The binder in this study covers a broad, mixed surface on an AMMECR1 domain-containing protein from the Terrabacteria group. The surface takes in a proline- and arginine-rich loop, several neighboring strands, and a greasy patch between an acidic loop and a helix.

Target sequence: MRDQTGVFVCIKRDGRLRGCIGTIEPVHNCLAEEILHNAVSAGTCDPRFPRVSERELPELQYTVDVLTNPEKVETTAALDVRRYGLILETPNKRGLLLPDLDGVDTVEEQIAIVKSKAGITDKEPYTMYRFEVIRYQ

Starting binder: QFDMNEFFRKFQESAAVELGGKTYHVASARFEDKNKASVSLLRFKKGKKYEASFVYDFKKETMKTKSVGISESDLKELAEFFTEVFTRFRELQ

Structure prediction before any mutation:
């Protein structure tokens, strides 16, 4: 396996987020290796939460989100905040937002967040890419 | 094992903060220089934009905050949360 996409591993305990770490551009040899590293990172290296203890392990629920290859789109009509993640890109700037996020209800909001994340100003042109997330539980 | 640049990239790309019954999206997270890190948050509600930013100085162990449209009590809660985040971040070094 040589060509692969980004992956996020999220951990929940009692229905609440306990850790979530991912990579947009993979850094390991295969998808399985990327998932393993991101799972360990989600449990031990997410500073939003204390490290997962051994006593918690039987209570954890995991999800793995695999990103599809991004595809270029020409108009905002091709966007959907629930179905598609968004990448905006200039020659030297890039930002990304996952699909189906609470508090992101319109395409205009989605674009605004991604522009802020990328540091893209209102006056500069950018290219749009969309992607989907396939969730495994 | 722990990589600062990798962490900030992951945190910025996927992280959200749920606090006080509200969801904040991470708009940016980065290393400002060797001793400072920053996080910016966005929240949208009924077409209104709410913003907060936090800059932590690892050497002085202090936090500077700015916000738009967020109450003082919510901002205090967020500042306490991010102080813990940055403290844990330092421990992962």
């Amino acid at each position: 396996m040589r060509d692969q996409t980004g992956v996020f591993v999220c951990i929940k305990r009692d229905g609440r987020l306990r850790g979530c770490i991912g990579t947009i551009e993979p850094v390991h040899n295969c998808l399985a290796e990327e998932i393993l590293h991101n799972a360990v990172s989600a449990g031990t290296c997410d500073p939003r939460f204390p490290r997962v203890s051994e006593r918690e392990l039987p209570e954890l629920q995991y999800t793995v989100d695999v990103l599809t290859n991004p595809e270029k789109v020409e108009t905002t009509a091709a966007l959907d905040v629930r179905r598609y993640g968004l990448i905006l890109e200039t020659p030297n700037k890039r930002g990304l937002l996952l699909p189906d996020l609470d508090g992101v209800d319109t395409v205009e909001e989605q674009i605004a967040i991604v522009k802020s994340k990328a540091g893209i100003t209102d006056k500069e042109p950018y290219t749009m890419y969309r992607f989907e997330v396939i969730r495994y539980q | 094992q722990f990589d600062m640049n990798e962490f900030f990239r992951k945190f910025q790309e996927s992280a959200a903060v749920e606090l006080g019954g509200k969801t904040y999206h991470v708009a940016s997270a980065r290393f400002e220089d060797k001793n400072k890190a920053s996080v910016s948050l966005l929240r949208f509600k009924k077409g209104k934009k709410y913003e907060a930013s936090f800059v932590y100085d690892f050497k002085k162990e202090t936090m500077k905050t700015k916000s738009v449209g967020i109450s003082e009590s919510d901002l205090k809660e967020l500042a306490e949360f991010f102080t813990e985040v940055f403290t844990r971040f330092r421990e992962l070094q």

At the outset, the binder's first helix lies against the target's strands, its second helix meets the loop around the target's P47 and R48, and its sheet covers the patch around the target's I113. All structures here are computed, and every effect on binding comes from a calculated interface score rather than an experiment.

Each variant is built on, and compared with, the best design so far, called the reference. Mutations and "positions" always belong to the binder, while residues written like P47 are the target's unless stated otherwise.

## Variant 1

The mutations are F to I at position 7 and R to N at position 88. Both old residues rest on P47, and the arginine also reaches F49 and P50 and hydrogen-bonds to the loop's backbone. Predicted binding is about unchanged, so the reference stays. Isoleucine only grazes C45, but asparagine keeps a bond to the P47 backbone, and new contacts elsewhere may offset the losses.

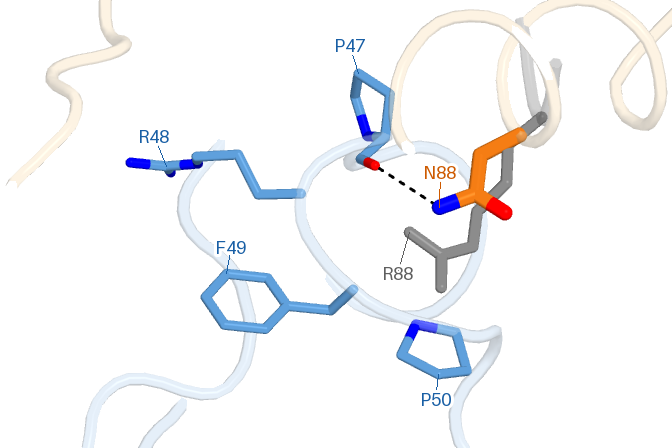
R to N at position 88 beside P47, R48, F49 and P50, with the old side chain gray, the new one orange and target residues blue. Here and below, any dashes link polar atoms that lie close in one sampled model; only those that persist from model to model count as bonds in the text.

## Variant 2

This variant has F to I at position 7, E to A at 13, A to M at 29 and F to A at 44. Position 7 touches P47, 13 touches I24, 29 has no lasting contact, and 44 covers E109, A112 and I113. The result is inferior by the score, with no reliable pose. Trimming several contacts at once may be too much.

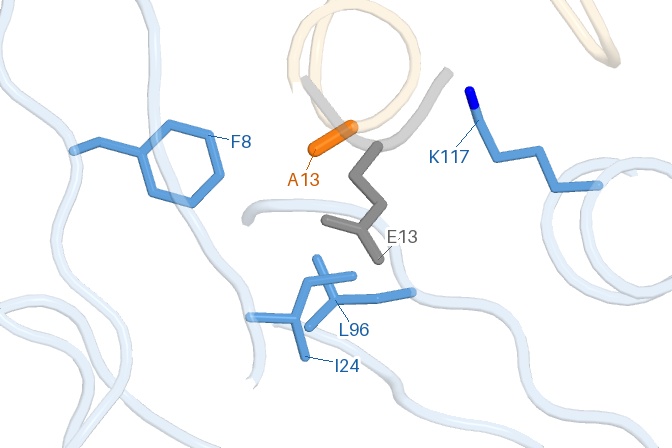
E to A at position 13, with F8, I24, L96 and K117.

## Variant 3

Next come A to G at position 16, F to L at 44 and R to M at 88. The alanine's backbone bonds to R48, the phenylalanine lies on the target's helix, and the arginine holds the P47 loop. Binding is predicted to be weaker, and the placement is uncertain. Glycine could loosen the strand, and methionine cannot donate arginine's hydrogen bonds.

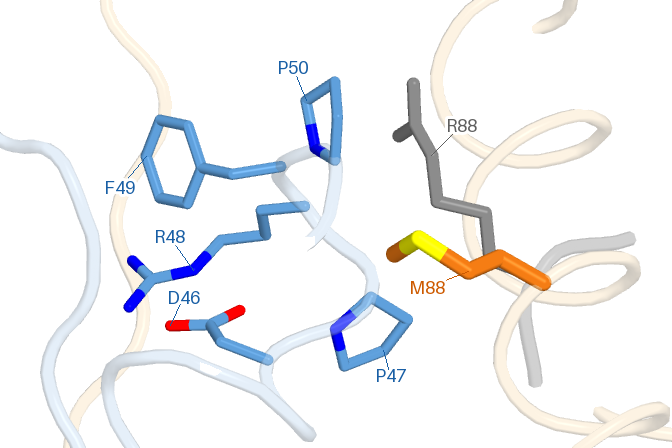
R to M at position 88, overlaid on the reference pose near D46 through P50.

## Variant 4

Here E goes to Q at position 13, A to M at 16 and R to E at 88, altering residues that meet I24, R48 and the P47 loop, respectively. By the model, this variant is far less likely to bind, and it finds no convincing pose. Glutamate facing backbone carbonyls is one plausible problem.

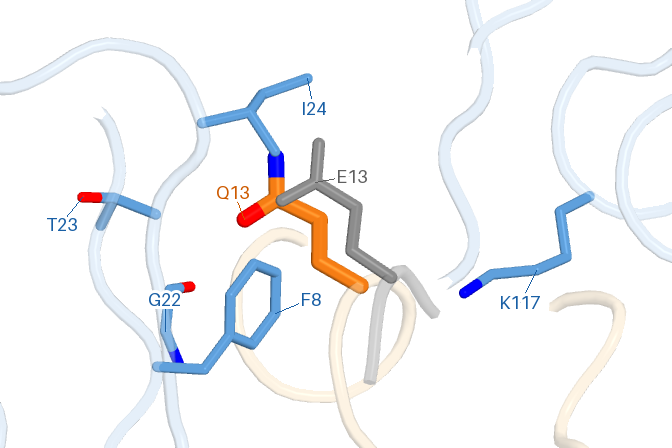
E to Q at position 13, with F8, G22, T23, I24 and K117.

## Variant 5

The mutations are H to F at position 25, L to I at 42, R to N at 88 and L to R at 92. Histidine touches L101 and V104 and bonds to the D102 backbone, the leucines contact I113 and C45, respectively, and arginine holds the P47 loop.

The variant is predicted to bind more tightly and becomes the reference. Phenylalanine nestles among L97, L101, V104 and I113, a good match for a nonpolar ring. Isoleucine meets S116, and although asparagine has no lasting contact, the new arginine bonds to the F49 backbone. The binder's K45 also gains salt bridges to D105 and E109. No single mutation can take the credit.

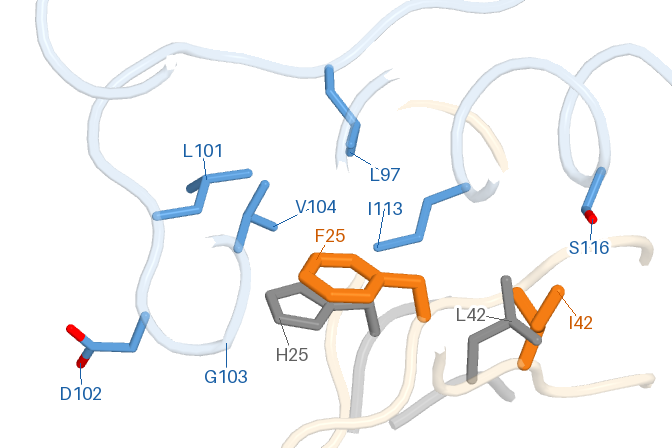
H to F at position 25 and L to I at 42, with L97, L101, V104, I113 and S116.

## Variant 6

This pair is A to D at position 16, whose backbone bonds to R48, and F to A at 44, which covers A112 and I113. It is predicted to be advantageous, and both mutations carry forward. Aspartate adds a salt bridge to R48, a likely source of the gain, while alanine still touches I113. The same alanine appeared in variant 2, so its company seems to matter.

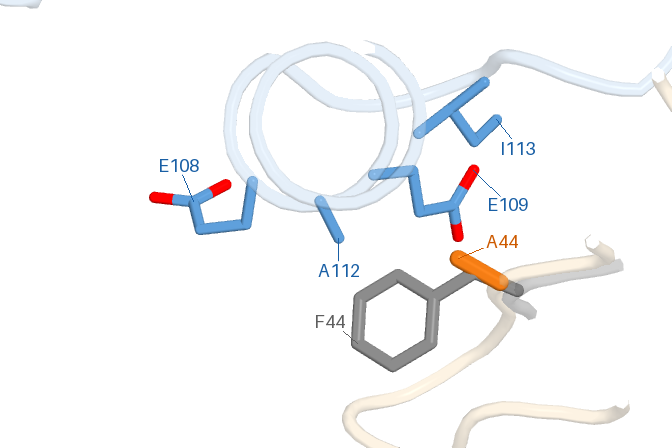
F to A at position 44, with E108, E109, A112 and I113.

## Variant 7

The changes are F to L at position 2, which has no stable contact, and T to I at 23, which brushes D102 and G103. The score hardly moves, and neither is kept. Isoleucine sits more closely against those two residues, but a polar loop probably offers little reward for extra grease.

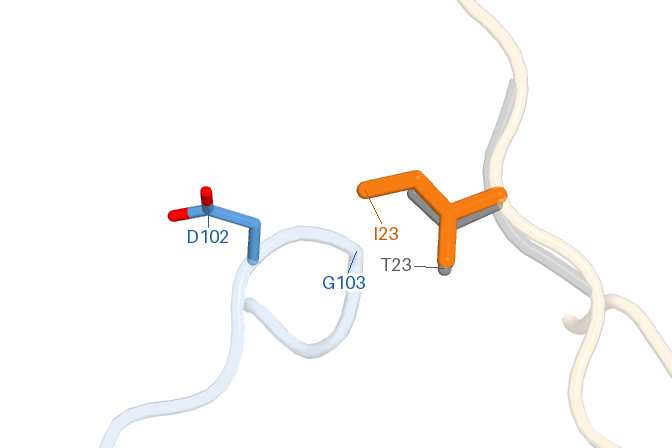
T to I at position 23, beside D102 and G103.

## Variant 8

This variant combines Q to A at position 12, A to G at 15, K to G at 46 and V to M at 85. Glutamine bonds to K117, alanine touches R48, lysine skims E109, and valine rests on P47. The set is predicted to be tolerated, leaving the reference in place. Position 12 keeps its backbone bond, and methionine still covers P47. Position 16 loses its bonds to R48, perhaps offset by new contacts from the binder's F2.

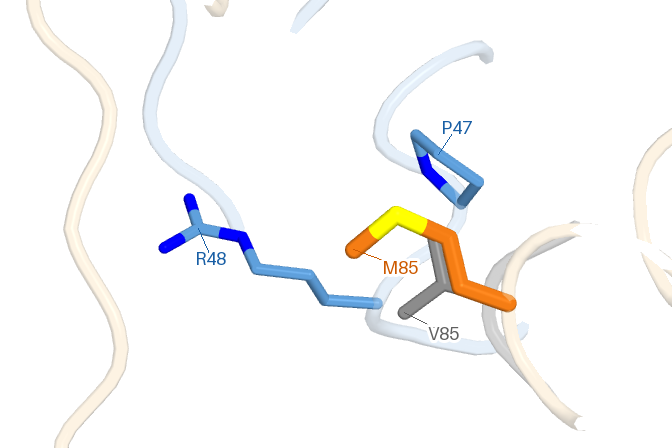
V to M at position 85, beside P47 and R48.

## Variant 9

Here K becomes L at position 10, where it lies along I21 and T23, and A becomes H at 44, next to I113. This is expected to be a weaker binder. Histidine adds contact with A112, but leucine only skims the strand, and position 13 loses its bond to the I24 backbone. Lysine's reach may be missed.

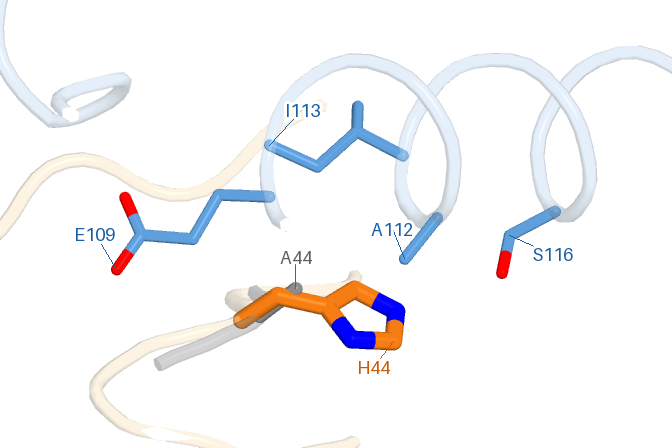
A to H at position 44, with E109, A112, I113 and S116.

## Variant 10

The mutations are D to S at position 16, F to L at 25, I to V at 42 and K to R at 45. The old residues pair with R48, fill the greasy patch, touch I113 and S116, and bridge D105 and E109, respectively.

Predicted binding is much weaker. Serine gives up the R48 bonds, leucine loses L101 and V104, valine loses I113, and arginine forms neither salt bridge. These conservative-looking swaps probably add up because each gives up a contact.

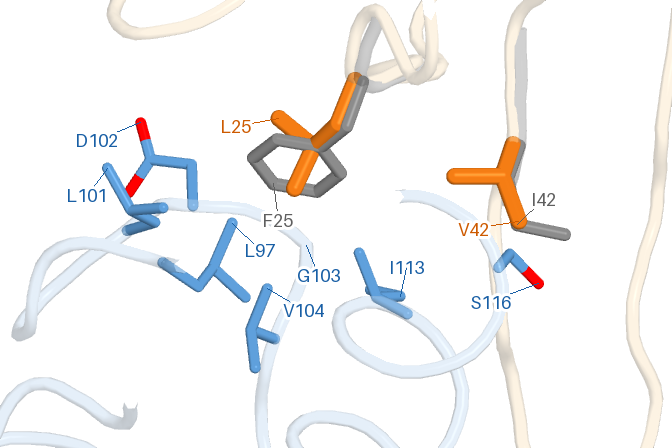
F to L at position 25 and I to V at 42, with L97, L101, V104, I113 and S116.

## Variant 11

Now E goes to I at position 13, F to G at 81 and R to D at 92. Glutamate bonds to the I24 backbone, phenylalanine leans on R48, and arginine bonds to the backbones of T44, D46 and F49. The variant is far inferior by the score and has no dependable pose. Aspartate cannot donate those bonds, and glycine both removes a ring and may destabilize the helix.

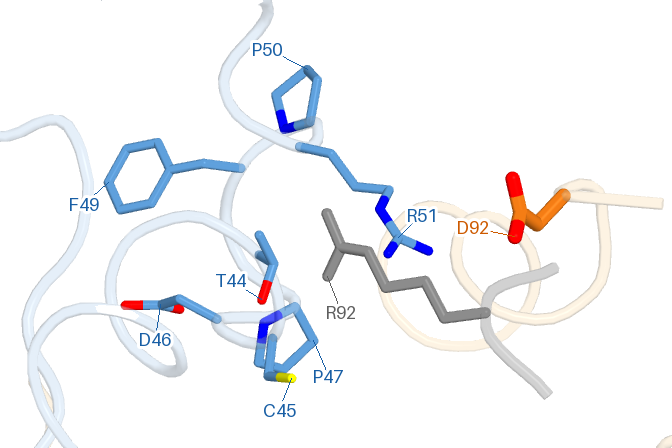
R to D at position 92, overlaid on the reference pose near T44, D46, F49 and R51.

## Variant 12

This one has E to Q at position 13, by I24, F to Y at 25, in the greasy patch, and F to L at 81, against R48. By the model, it is less likely to bind. Glutamine preserves the old contacts, which points toward the other two mutations. Tyrosine trades L97 for a bond to the D102 backbone, and leucine loses touch with R48.

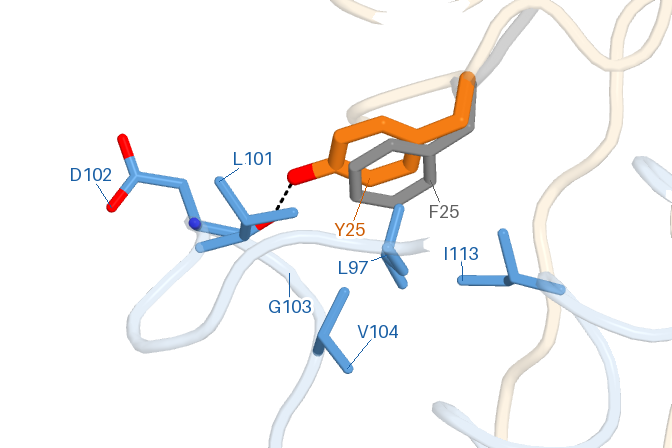
F to Y at position 25, with L97, L101, D102, V104 and I113.

## Variant 13

The mutations are K to R at position 10, E to L at 13 and E to Y at 84. Lysine touches I21 and T23, position 13 touches and bonds to I24, and position 84 has no regular partner.

This variant is superior by the score and becomes the reference. Arginine hydrogen-bonds to N38, leucine fits against F8 and I24, and tyrosine lightly contacts P47 through P50. Replacing a charge with a nonpolar side chain beside two greasy residues plausibly helps, though the three effects are not separated.

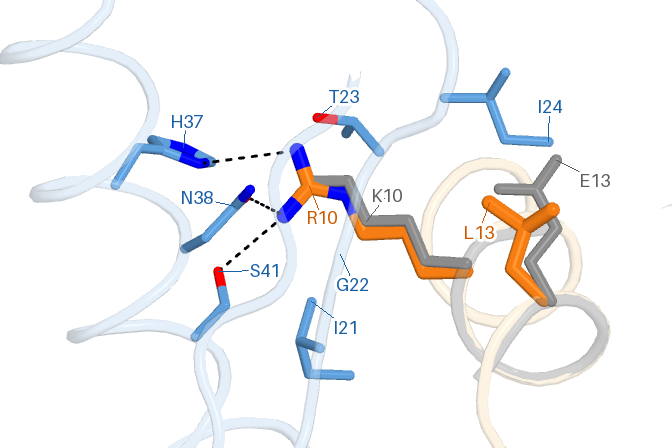
K to R at position 10 and E to L at 13, with I21, T23, I24 and N38.

## Variant 14

Here we have F to I at position 7, on P47, S to T at 14, which touches F8 and bonds to the C20 backbone, and L to V at 19, which has no lasting contact. Expected binding stays level, and the reference stands. Threonine keeps both of serine's interactions, probably because it keeps the hydroxyl, while isoleucine makes only slight contact.

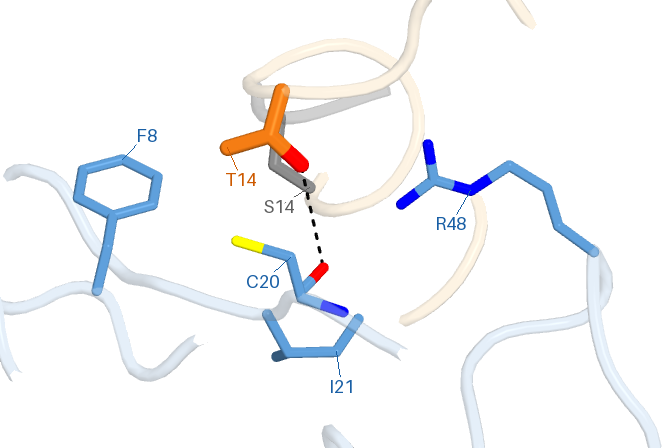
S to T at position 14, with F8, C20, I21 and R48.

## Variant 15

The changes are R to T at position 10, L to I at 13, F to Y at 25 and K to R at 45. The old residues engage, in order, N38, F8 and I24, the greasy patch, and D105 and E109. The combination is predicted to be very damaging, with no trustworthy pose. Both the tyrosine and the arginine have appeared in earlier setbacks, though never alone.

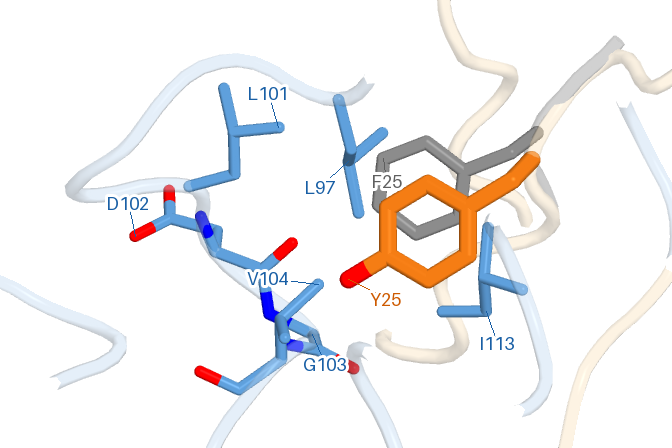
F to Y at position 25, overlaid on the reference pose near L97, L101, V104 and I113.

## Variant 16

This variant makes A to G at position 15, T to I at 83 and Y to R at 84. Alanine touches R48, threonine has no stable contact, and tyrosine brushes the P47 loop. A weaker binder is expected. Both glycine and arginine barely reach the loop, and two hydrogen bonds disappear elsewhere. Since the glycine was tolerated in variant 8, positive charge near R48 is a reasonable suspect.

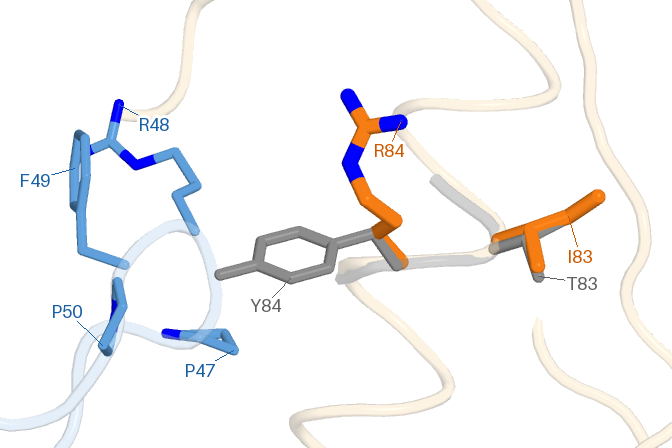
Y to R at position 84 and T to I at 83, with P47 through P50.

## Variant 17

The pair is A to M at position 29, which has no regular partner, and K to G at 46, which grazes E109. Both are predicted to be tolerated together, but they are not kept. Methionine finds no partner either, and a new backbone bond from glycine to E109 may balance small losses elsewhere.

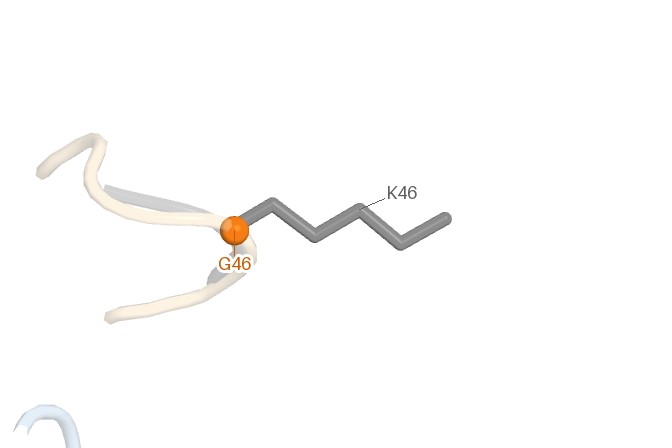
K to G at position 46, with no target residue near enough to draw.

## Variant 18

The mutations are F to I at position 7, on P47, G to D at 20, in a loop without lasting contact, and V to F at 85, on P47 and R48. The model finds binding far less likely and cannot place the binder confidently. The isoleucine was tolerated twice before, so a rigid ring crowding the target, or strain from replacing the loop glycine, seems more likely responsible.

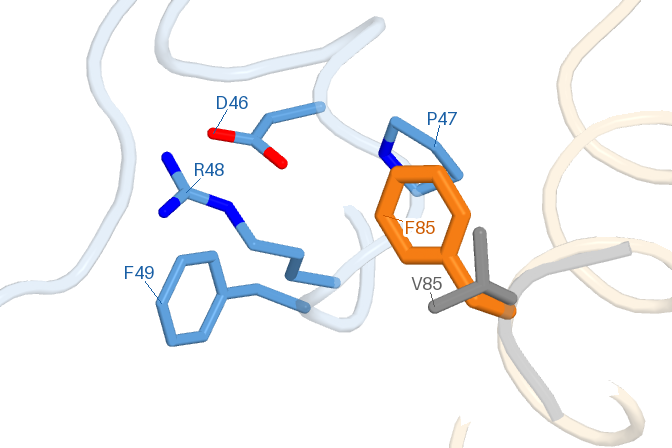
V to F at position 85, overlaid on the reference pose near D46 through F49.

## Variant 19

Here F goes to E at position 11, S to V at 14, A to G at 15 and V to A at 85. Serine touches F8 and bonds to the C20 backbone, while the other three contact R48, with positions 11 and 85 also covering P47.

Binding is predicted to be weaker, and the pose shifts. Glutamate moves to I21 and S41, valine loses the C20 bond, and position 12 lets go of K117. Thinner packing around P47 may let the binder slide.

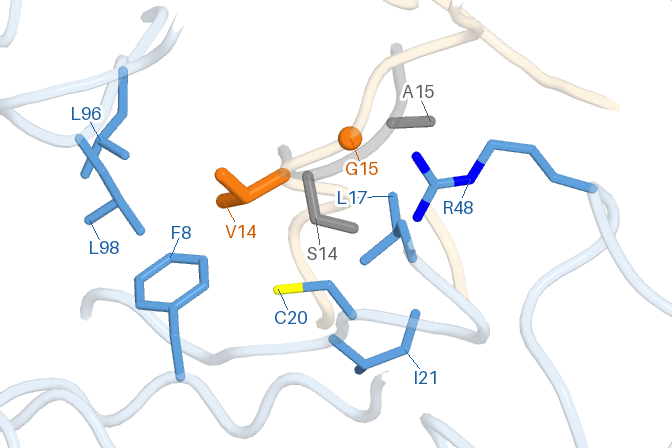
S to V at position 14 and A to G at 15, with F8, C20, R48 and L98.

## What the target wants

The best design is variant 13, which also carries the mutations of variants 5 and 6. It is far superior to the start by the score, and its interface is predicted with confidence.

Final binder: QFDMNEFFRRFQLSADVELGGKTYFVASARFEDKNKASVSLIRAKKGKKYEASFVYDFKKETMKTKSVGISESDLKELAEFFTYVFTNFRERQ

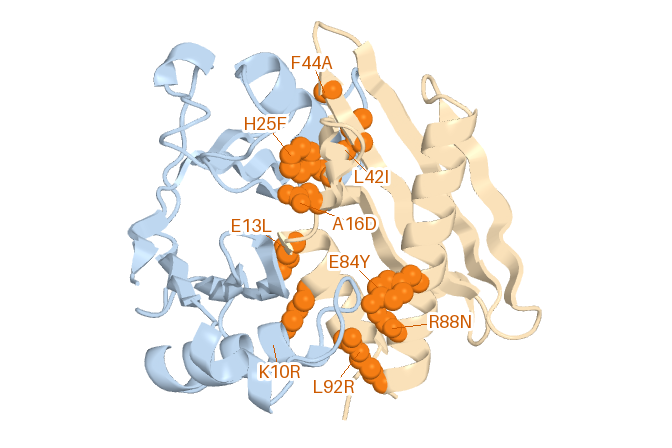
The final complex, with the target pale blue, the binder pale orange and the mutated side chains as orange spheres.

The predictions favor phenylalanine at position 25 for the patch of L97, L101, V104 and I113, with isoleucine at 42 and a small residue at 44 alongside. Lysine at 45 pairs with D105 and E109. Along the target's strands, they favor arginine at 10 for N38, leucine at 13 for F8 and I24, and a small hydroxyl-bearing residue at 14. The backbones at 12 and 26 bond to K117.

Around P47 and R48, the preferred arrangement has aromatic rings at 11, 81 and 84, valine or flexible methionine at 85, and arginine at 92 donating hydrogen bonds to the target's backbone. Aspartate fits at 16, although its salt bridge does not persist in the final model.

The predictions discourage leucine or tyrosine at 25, arginine at 45 or 84, smaller residues at 81, a ring at 85, and acids at 11, 88 or 92. Every mutation was tested in combination, so these preferences remain inferences.